A nanobody against a bacterial DUF433 domain-containing protein

Target sequence: MAARSAAGPSLHDLASLVPEVRTVSSRAVIHSDPEILGGTPVFVGTRVPAQALIDYFEGGHSLVEFLEDFPSVKREQAIAALELAKEALLSGATASR

Starting nanobody: QVQLQESGGGLVQAGGSLRLSCTASGRTSSLHAMGWFRQAPGKDREFVAAIILKYGVADNAGSVKGRFTISRDNAKNTVYLQMNSLKPEDTAVYYCAARTGSPSGGRREYLYWGQGTQVTVSS

Structure prediction before any mutation:
């Protein structure tokens, strides 16, 4: 049992937002489907481009504002996408050394 | 300064279809979202549908989901509301609305409104 809770103890749903906690991003949070926006990467279950989340932050908007404008996206999906971006960013930095 | 002009309202039998149009003019480059609201006699104005113009992502009120579709044509500064399977309960004045996407200090309110177009659905 791979418990990742530092707060102790609840393994109710160990990774209720994703199947395993932290660095793993294997869940299909973002996917491409040629019939959805020509294959543009979108949040699964929506037609919302993943790019929109990044555009909002670059434009000075908050996560709350993004979720208000794109209610088909769940908060946990947005967080998971940010974790994917973080992992890619941090991996790219080490690779360039 | 943005002006919104609706068209396409009218009388239709239950089960029928109508398509509303709303064209924006003026300083339209500041617009972030456009949408439709409606007000039936004796009721409060209610949200119907909206679209985020840059991404073409739509959201519909639950009461019209599956029957109404909002779409956009950015080249014409126009949004459309395709209304299918109309019911007498859909009878209302339909208002086009638009808002900007100001990130700091601003409220996410619809600032620009059209004059409204009547939709009447007969039994």
């Amino acid at each position: 049992m791979a418990a990742r809770s530092a707060a102790g103890p609840s393994l109710h749903d160990l990774a209720s937002l994703v199947p395993e906690v932290r660095t793993v991003s294997s869940r299909a949070v973002i996917h491409s489907d040629p019939e959805i926006l020509g294959g543009t990467p979108v949040f699964v279950g929506t037609r919302v481009p993943a790019q929109a989340l990044i555009d909002y932050f670059e434009g000075g908007h908050s996560l709350v504002e993004f979720l208000e404008d794109f209610p088909s996206v769940k908060r946990e999906q947005a967080i998971a996408a940010l974790e994917l971006a973080k992992e890619a960013l941090l991996s790219g930095a080490t690779a360039s050394r | 300064q943005v002006q919104l002009q609706e068209s396409g309202g009218g009388l239709v039998q239950a089960g029928g279809s109508l398509r509303l149009s709303c064209t924006a003019s003026g300083r339209t480059s500041s617009l972030h979202a456009m949408g439709w609201f409606r007000q039936a006699p004796g009721k409060d104005r209610e949200f119907v549908a909206a679209i985020i113009l840059k991404y073409g992502v739509a959201d519909n009120a639950g009461s019209v989901k599956g029957r109404f579709t909002i779409s956009r044509d950015n080249a014409k500064n126009t949004v459309y509301l395709q209304m299918n399977s109309l019911k007498p309960e859909d009878t209302a004045v339909y208002y086009c609305a638009a808002r900007t996407g100001s990130p700091s200090g601003g409220r996410r309110e619809y600032l620009y409104w059209g004059q409204g177009t009547q939709v009447t659905v007969s039994s």

The site combines helical target residues (Ala52, Asp55, Tyr56, Glu65, Asp69) with loop residues (Val48, Pro49, His61, Phe70, Pro71). The binder meets it with His32 in CDR1, Ile52, Lys54, Tyr55, Val57 and Asp59 in CDR2, and Arg99, Gly101 and Arg108 in CDR3. Numbering is sequential along each chain and follows no antibody scheme.

All structures and binding outcomes here are computer predictions, not measurements. Every substitution is in the binder, and each variant is built on and compared with the reference, the best design up to that point.

1. We evaluate Asp59→Asn. This variant is predicted to bind more strongly than the starting design and becomes the reference. Both side chains rest against target Pro71, but the amide is neutral, which plausibly suits a position near acidic target Asp69. Elsewhere, binder Arg108 gains a salt bridge to target Glu68 and loses its hydrogen bond to target His61.

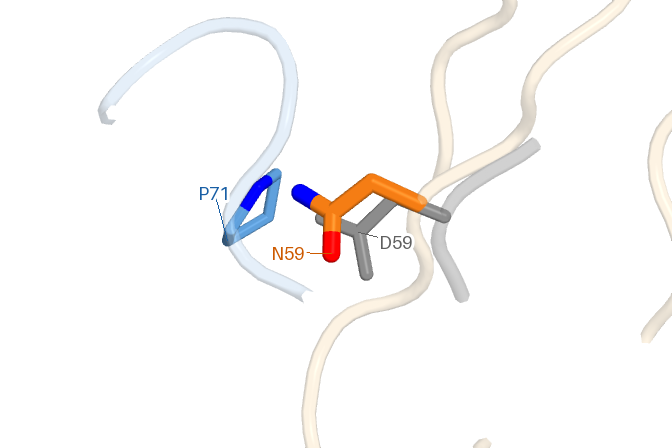
Asp59→Asn beside target Pro71, with the old side chain gray, the new one orange and the target's residues blue. In every panel, a dashed line is a polar contact in that particular model; the discussion ignores those that don't recur across predictions.

2. If we introduce Tyr55→Glu, we see much looser predicted binding, with no reliable placement of the binder. Tyrosine lies against target Pro49, Ala52, Asp55 and Phe70 and hydrogen-bonds to that aspartate. Glutamate probably fails to fill this space, and would bring like charges together.

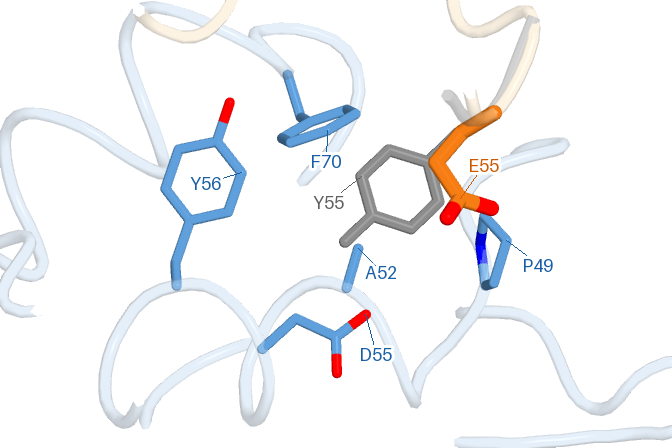
Tyr55→Glu laid onto the reference pose, with target Pro49, Ala52, Asp55, Tyr56 and Phe70.

3. Together, Ile52→Leu, Tyr55→Trp and Ser104→Tyr appear highly unfavorable to predicted binding. Besides the tyrosine's contacts, they put at risk those of Ile52 with target Asp69 and Phe70, and the backbone and side-chain hydrogen bonds from Ser104 to target Glu65. No dependable complex emerges, and the loss cannot be assigned to one substitution.

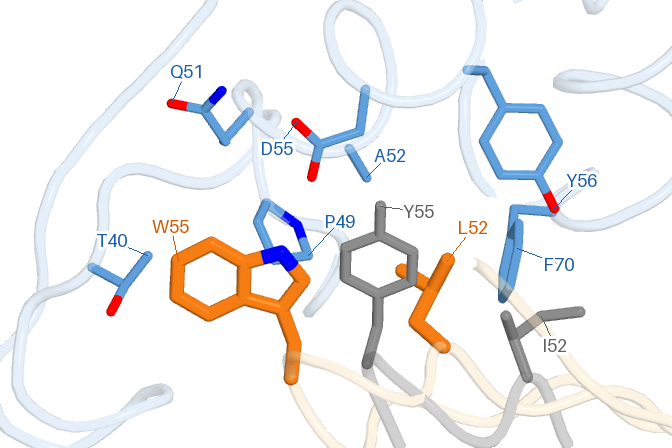
Tyr55→Trp and Ile52→Leu, with target residues including Pro49, Ala52, Asp55 and Phe70.

4. We evaluate Arg99→Tyr. This variant is predicted to bind far more weakly, and its position on the target is uncertain. Arginine forms a salt bridge with target Asp69. Neutral tyrosine cannot replace it, which suggests that this charge pair helps anchor CDR3.

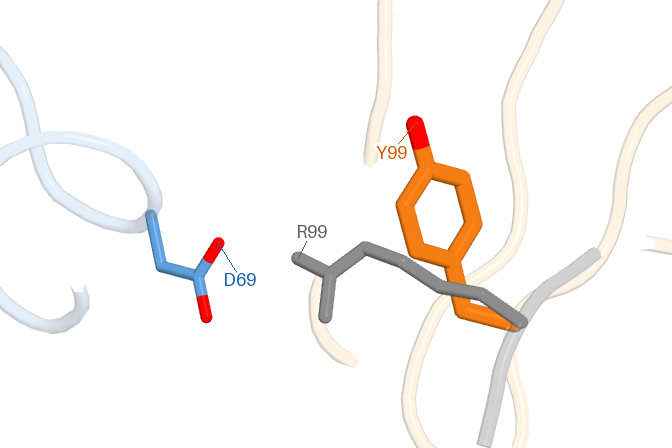
Arg99→Tyr laid onto the reference pose, beside target Asp69.

5. If we introduce Ile52→Phe, Ser104→Gly and Arg107→His, we see tighter predicted binding, and all three are carried forward. Phe52 still meets target Asp69 and Phe70, now with a broad aromatic face. Gly104 keeps only the backbone hydrogen bond to target Glu65, and neither residue at 107 makes lasting contact. Binder Asn59 gains a hydrogen bond to the backbone of target Asp69, while binder Arg108 loses its salt bridge to that residue. The credit belongs to the set.

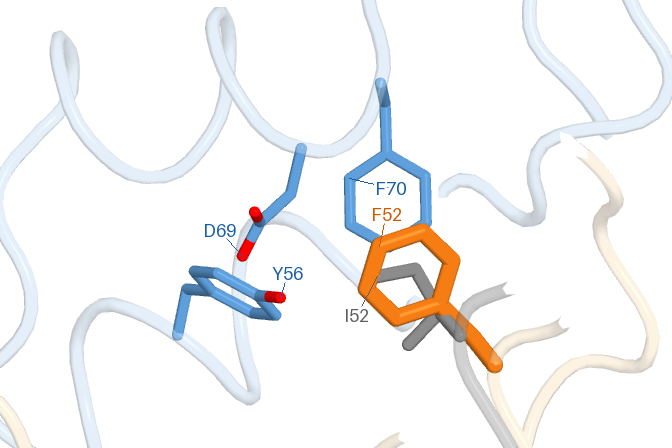
Ile52→Phe, with target Tyr56, Asp69 and Phe70.

6. It seems that Ser102→Tyr is unfavorable to predicted binding. Serine only grazes target His61, whereas tyrosine lies against target Tyr56 and His61 and bonds to the latter through its backbone. However, binder Gly101 loses its own hydrogen bond to that histidine, and binder Pro103 leaves target Gly60 and His61. The ring apparently gains contacts at its neighbors' expense.

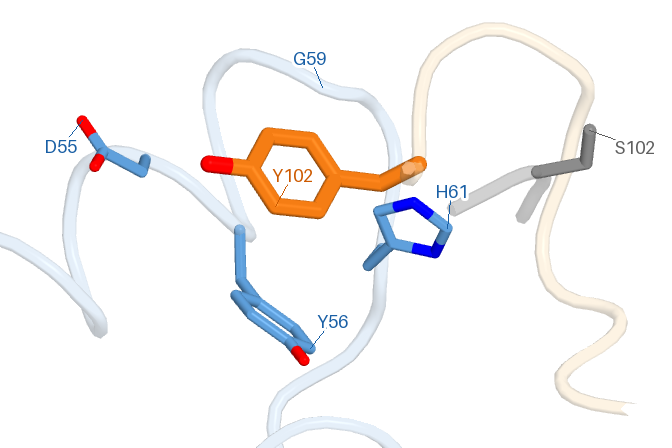
Ser102→Tyr, with target Asp55, Tyr56, Gly59 and His61.

7. We evaluate Asn59→Thr. This variant is predicted to bind much more weakly. Threonine still touches target Pro71, but the hydrogen bond to the backbone of target Asp69 disappears. Its shorter, branched side chain probably cannot reach as the amide does.

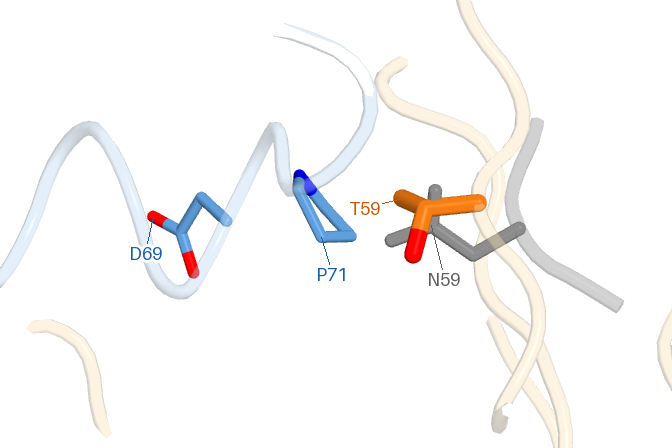
Asn59→Thr, with target Asp69 and Pro71.

8. If we introduce Lys54→Met, Val57→Leu and Pro103→Phe, we see far looser predicted binding and no trustworthy arrangement of the complex. Methionine cannot keep the lysine's salt bridge to target Asp55. The other substitutions enlarge residues already in contact, Val57 with target Val48 and Phe70, and Pro103 with target Gly60 and His61. Lost charge, crowding or both could be responsible.

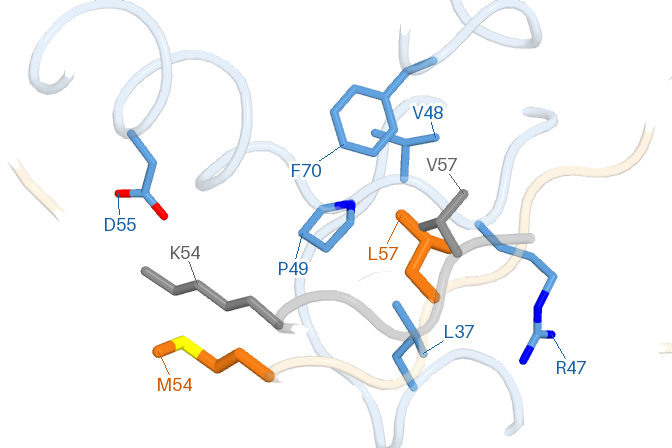
Val57→Leu and Lys54→Met, with target residues including Val48, Pro49, Asp55 and Phe70.

9. It seems that Gly101→Phe is favorable to predicted binding, and this variant becomes the reference. Glycine offers only a backbone hydrogen bond to target His61. Phenylalanine keeps that bond and sets its ring against target Asp55, Tyr56 and His61. It likely helps by covering unused, partly aromatic surface without displacing existing contacts.

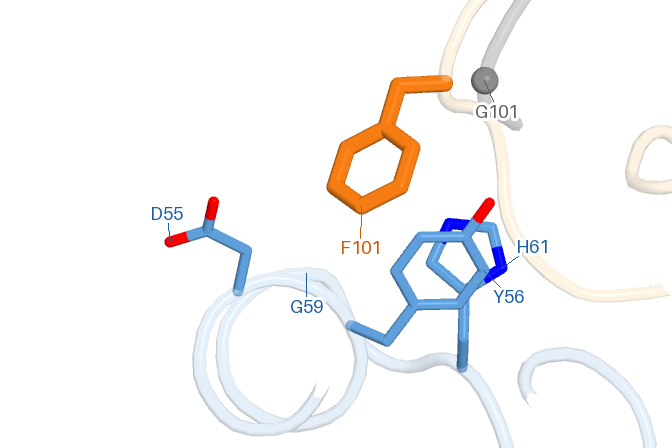
Gly101→Phe, with target Asp55, Tyr56, Gly59 and His61.

10. We evaluate Phe52→Trp, Phe101→Pro and Gly104→Asp. This variant is predicted to bind far more weakly and has no convincing docked position. Tryptophan may crowd target Asp69 and Phe70, proline removes both an aromatic ring and a backbone NH, and aspartate puts negative charge near target Glu65. Their effects cannot be separated.

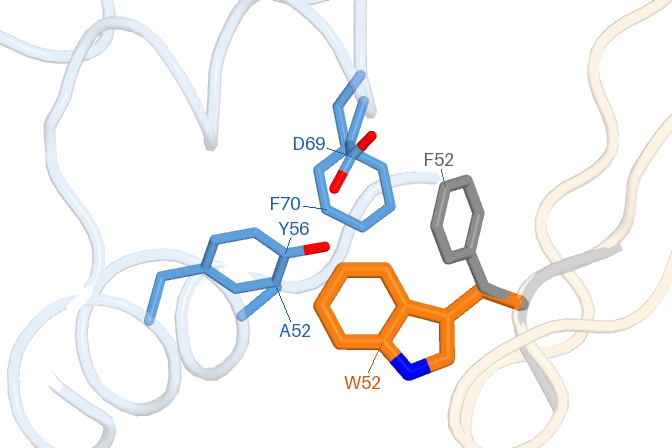
Phe52→Trp laid onto the reference pose, with target Ala52, Tyr56, Asp69 and Phe70.

11. If we introduce Phe52→Gly, we see much looser predicted binding, with the binder's placement left unresolved. Removing the side chain takes away what lay against target Asp69 and Phe70. Isoleucine and phenylalanine both support a complex, so hydrophobic bulk here appears important.

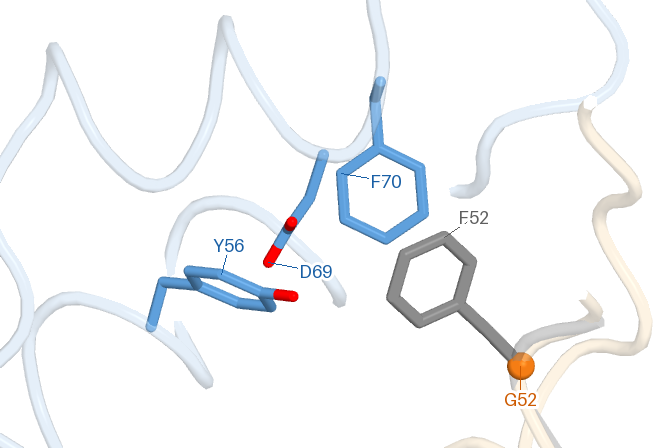
Phe52→Gly laid onto the reference pose, with target Tyr56, Asp69 and Phe70.

12. Together, Tyr55→Trp, Val57→Ile and Gly104→Pro appear strongly unfavorable to predicted binding. The pose shifts. Trp55 keeps target Pro49, Ala52 and Phe70 and reaches Tyr56, but loses target Asp55, hydrogen bond included. Ile57 adds target Pro49 to its contacts. Pro104 loses the backbone bond to target Glu65, and binder Pro103 leaves target Gly60. The added nonpolar contact seemingly fails to repay these losses, though no single cause is isolated.

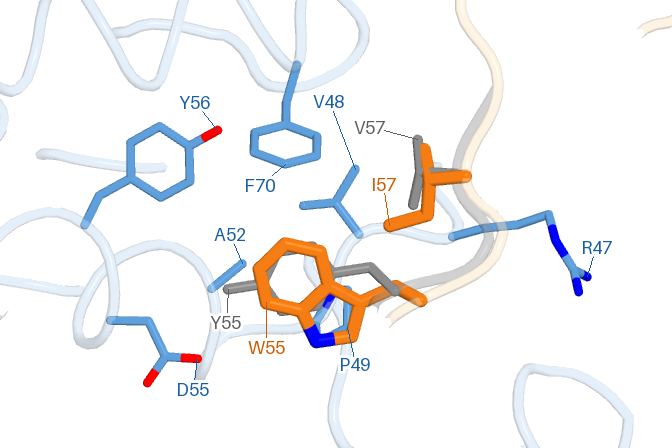
Tyr55→Trp and Val57→Ile, with target residues including Val48, Pro49, Asp55, Tyr56 and Phe70.

13. We evaluate Arg108→Ile. This variant is predicted to bind more weakly. The salt bridge to target Glu68 goes, isoleucine finds no stable partner, and binder Pro103 slips off target Gly60. A long, positive side chain seems better suited to this acidic stretch.

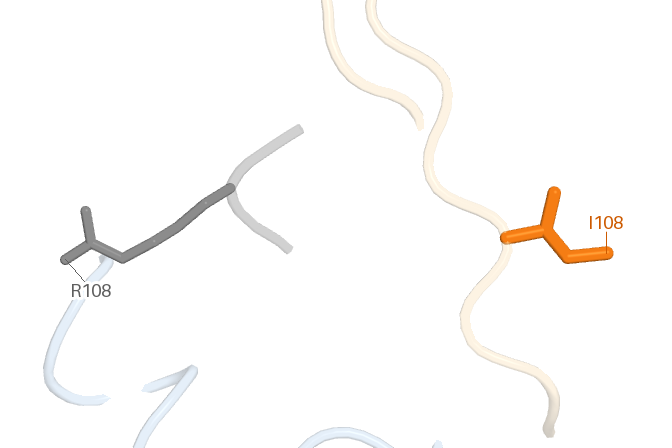
Arg108→Ile, with the reference binder laid onto the new pose and no target residue close enough to draw.

14. If we introduce Phe101→Trp, we see roughly steady predicted binding, so phenylalanine stays. Tryptophan covers the same target Asp55, Tyr56 and His61 but loses the backbone hydrogen bond. Binder Ser102, Gly104 and Gly106 gain backbone bonds to target His61, Gly59 and Glu65 respectively, while binder Pro103 leaves target Gly60. The loop appears to accommodate either ring, with gains and losses balancing.

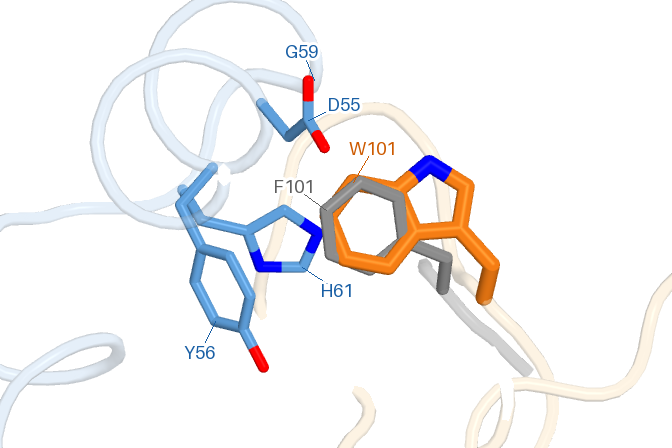
Phe101→Trp, with target Asp55, Tyr56, Gly59 and His61.

15. It seems that Tyr55→Ser is very unfavorable to predicted binding, leaving no credible bound structure. Serine retains a hydroxyl, but lacks the ring that carries it to target Asp55 and covers target Pro49, Ala52 and Phe70. Since serine is neutral, charge repulsion may be only part of glutamate's earlier cost.

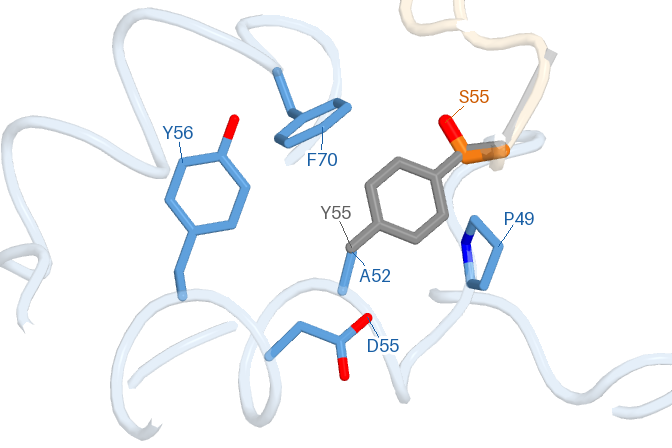
Tyr55→Ser laid onto the reference pose, with target Pro49, Ala52, Asp55, Tyr56 and Phe70.

16. We evaluate Asn59→Phe. This variant is predicted to bind more weakly. The ring neither hydrogen-bonds to the backbone of target Asp69 nor stays against target Pro71, again pointing to the value of the amide. The contacts do not explain why threonine's penalty is larger.

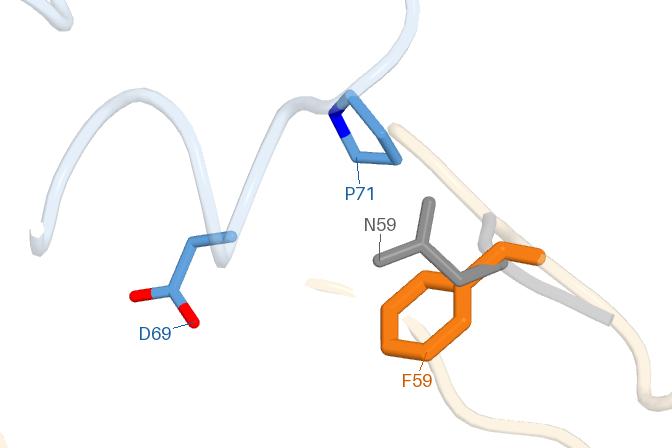
Asn59→Phe, with target Asp69 and Pro71.

17. If we introduce Phe52→Leu, Tyr55→Glu and Phe101→Leu, we see far looser predicted binding and no reliable complex. Three rings go at once, from surfaces around target Phe70, Asp55 and Tyr56. Tyr55→Glu is very costly alone, so we learn little about either leucine.

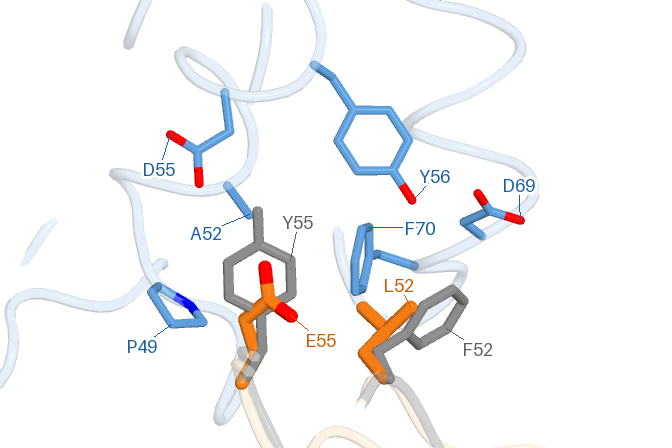
Tyr55→Glu and Phe52→Leu laid onto the reference pose, with target residues including Asp55, Tyr56, Asp69 and Phe70.

18. It seems that Phe52→Arg is highly unfavorable to predicted binding, and the binder has no well-defined position. Although target Asp69 offers a possible charge partner, the phenylalanine also lies against target Phe70. A flexible, charged side chain is probably a poor substitute for that nonpolar fit.

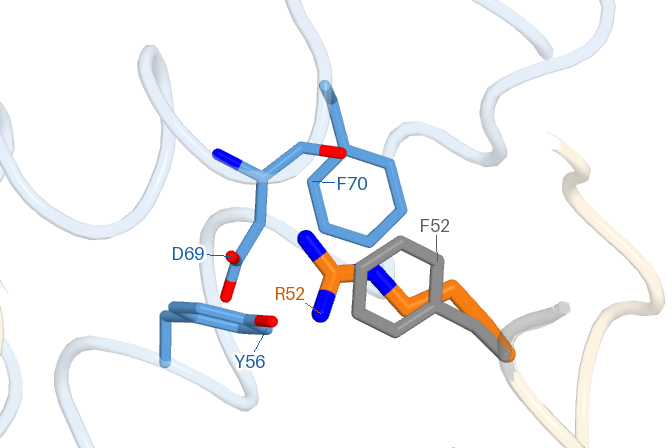
Phe52→Arg laid onto the reference pose, with target Tyr56, Asp69 and Phe70.

19. We evaluate Ser102→Ile. This variant is predicted to bind about as strongly as the reference, which stays unchanged. Like serine, isoleucine only brushes target His61. The position seems to contribute little, tolerating a moderate side chain although tyrosine disturbs its neighbors.

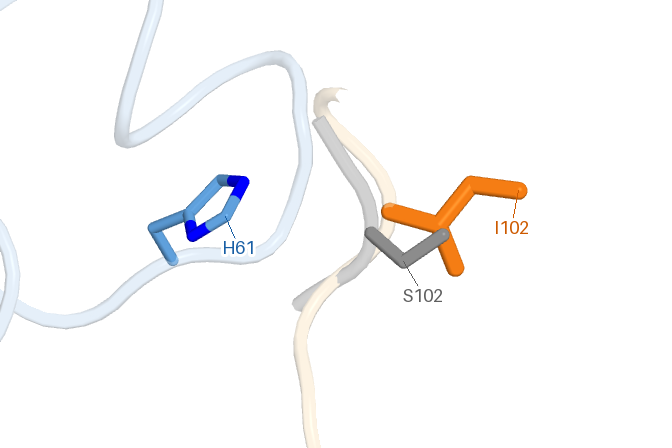
Ser102→Ile beside target His61.

The best design overall is variant 9, carrying Ile52→Phe, Asp59→Asn, Gly101→Phe, Ser104→Gly and Arg107→His. It is predicted to bind far more strongly than the starting nanobody, and its interface is modelled with confidence.

Final sequence: QVQLQESGGGLVQAGGSLRLSCTASGRTSSLHAMGWFRQAPGKDREFVAAIFLKYGVANNAGSVKGRFTISRDNAKNTVYLQMNSLKPEDTAVYYCAARTFSPGGGHREYLYWGQGTQVTVSS

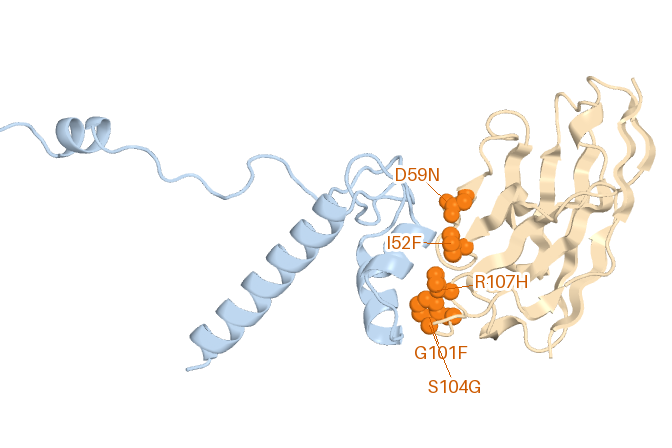
The final complex, with the target pale blue, the binder pale orange and the side chains that differ from the start as orange spheres.

For this target, the predictions favor aromatic contacts supported by positive charges. In CDR2, they favor tyrosine at binder position 55, covering target Pro49, Ala52 and Phe70 while bonding to Asp55. Binder position 52 suits a hydrophobic residue such as phenylalanine against target Phe70, and position 59 suits asparagine, which reaches the backbone of target Asp69. In CDR3, they favor phenylalanine or tryptophan at 101 against target Tyr56 and His61, and arginines at 99 and 108 for target Asp69 and Glu68.

Binder His32, Lys54, Val57, Pro103 and Gly104 also contact the target, but none is tested alone, so their individual importance is uncertain. The predictions argue against small or charged residues at binder positions 52 and 55, aspartate, threonine or phenylalanine at 59, uncharged replacements for the two arginines, and added bulk that displaces neighboring contacts, as tyrosine does at 102.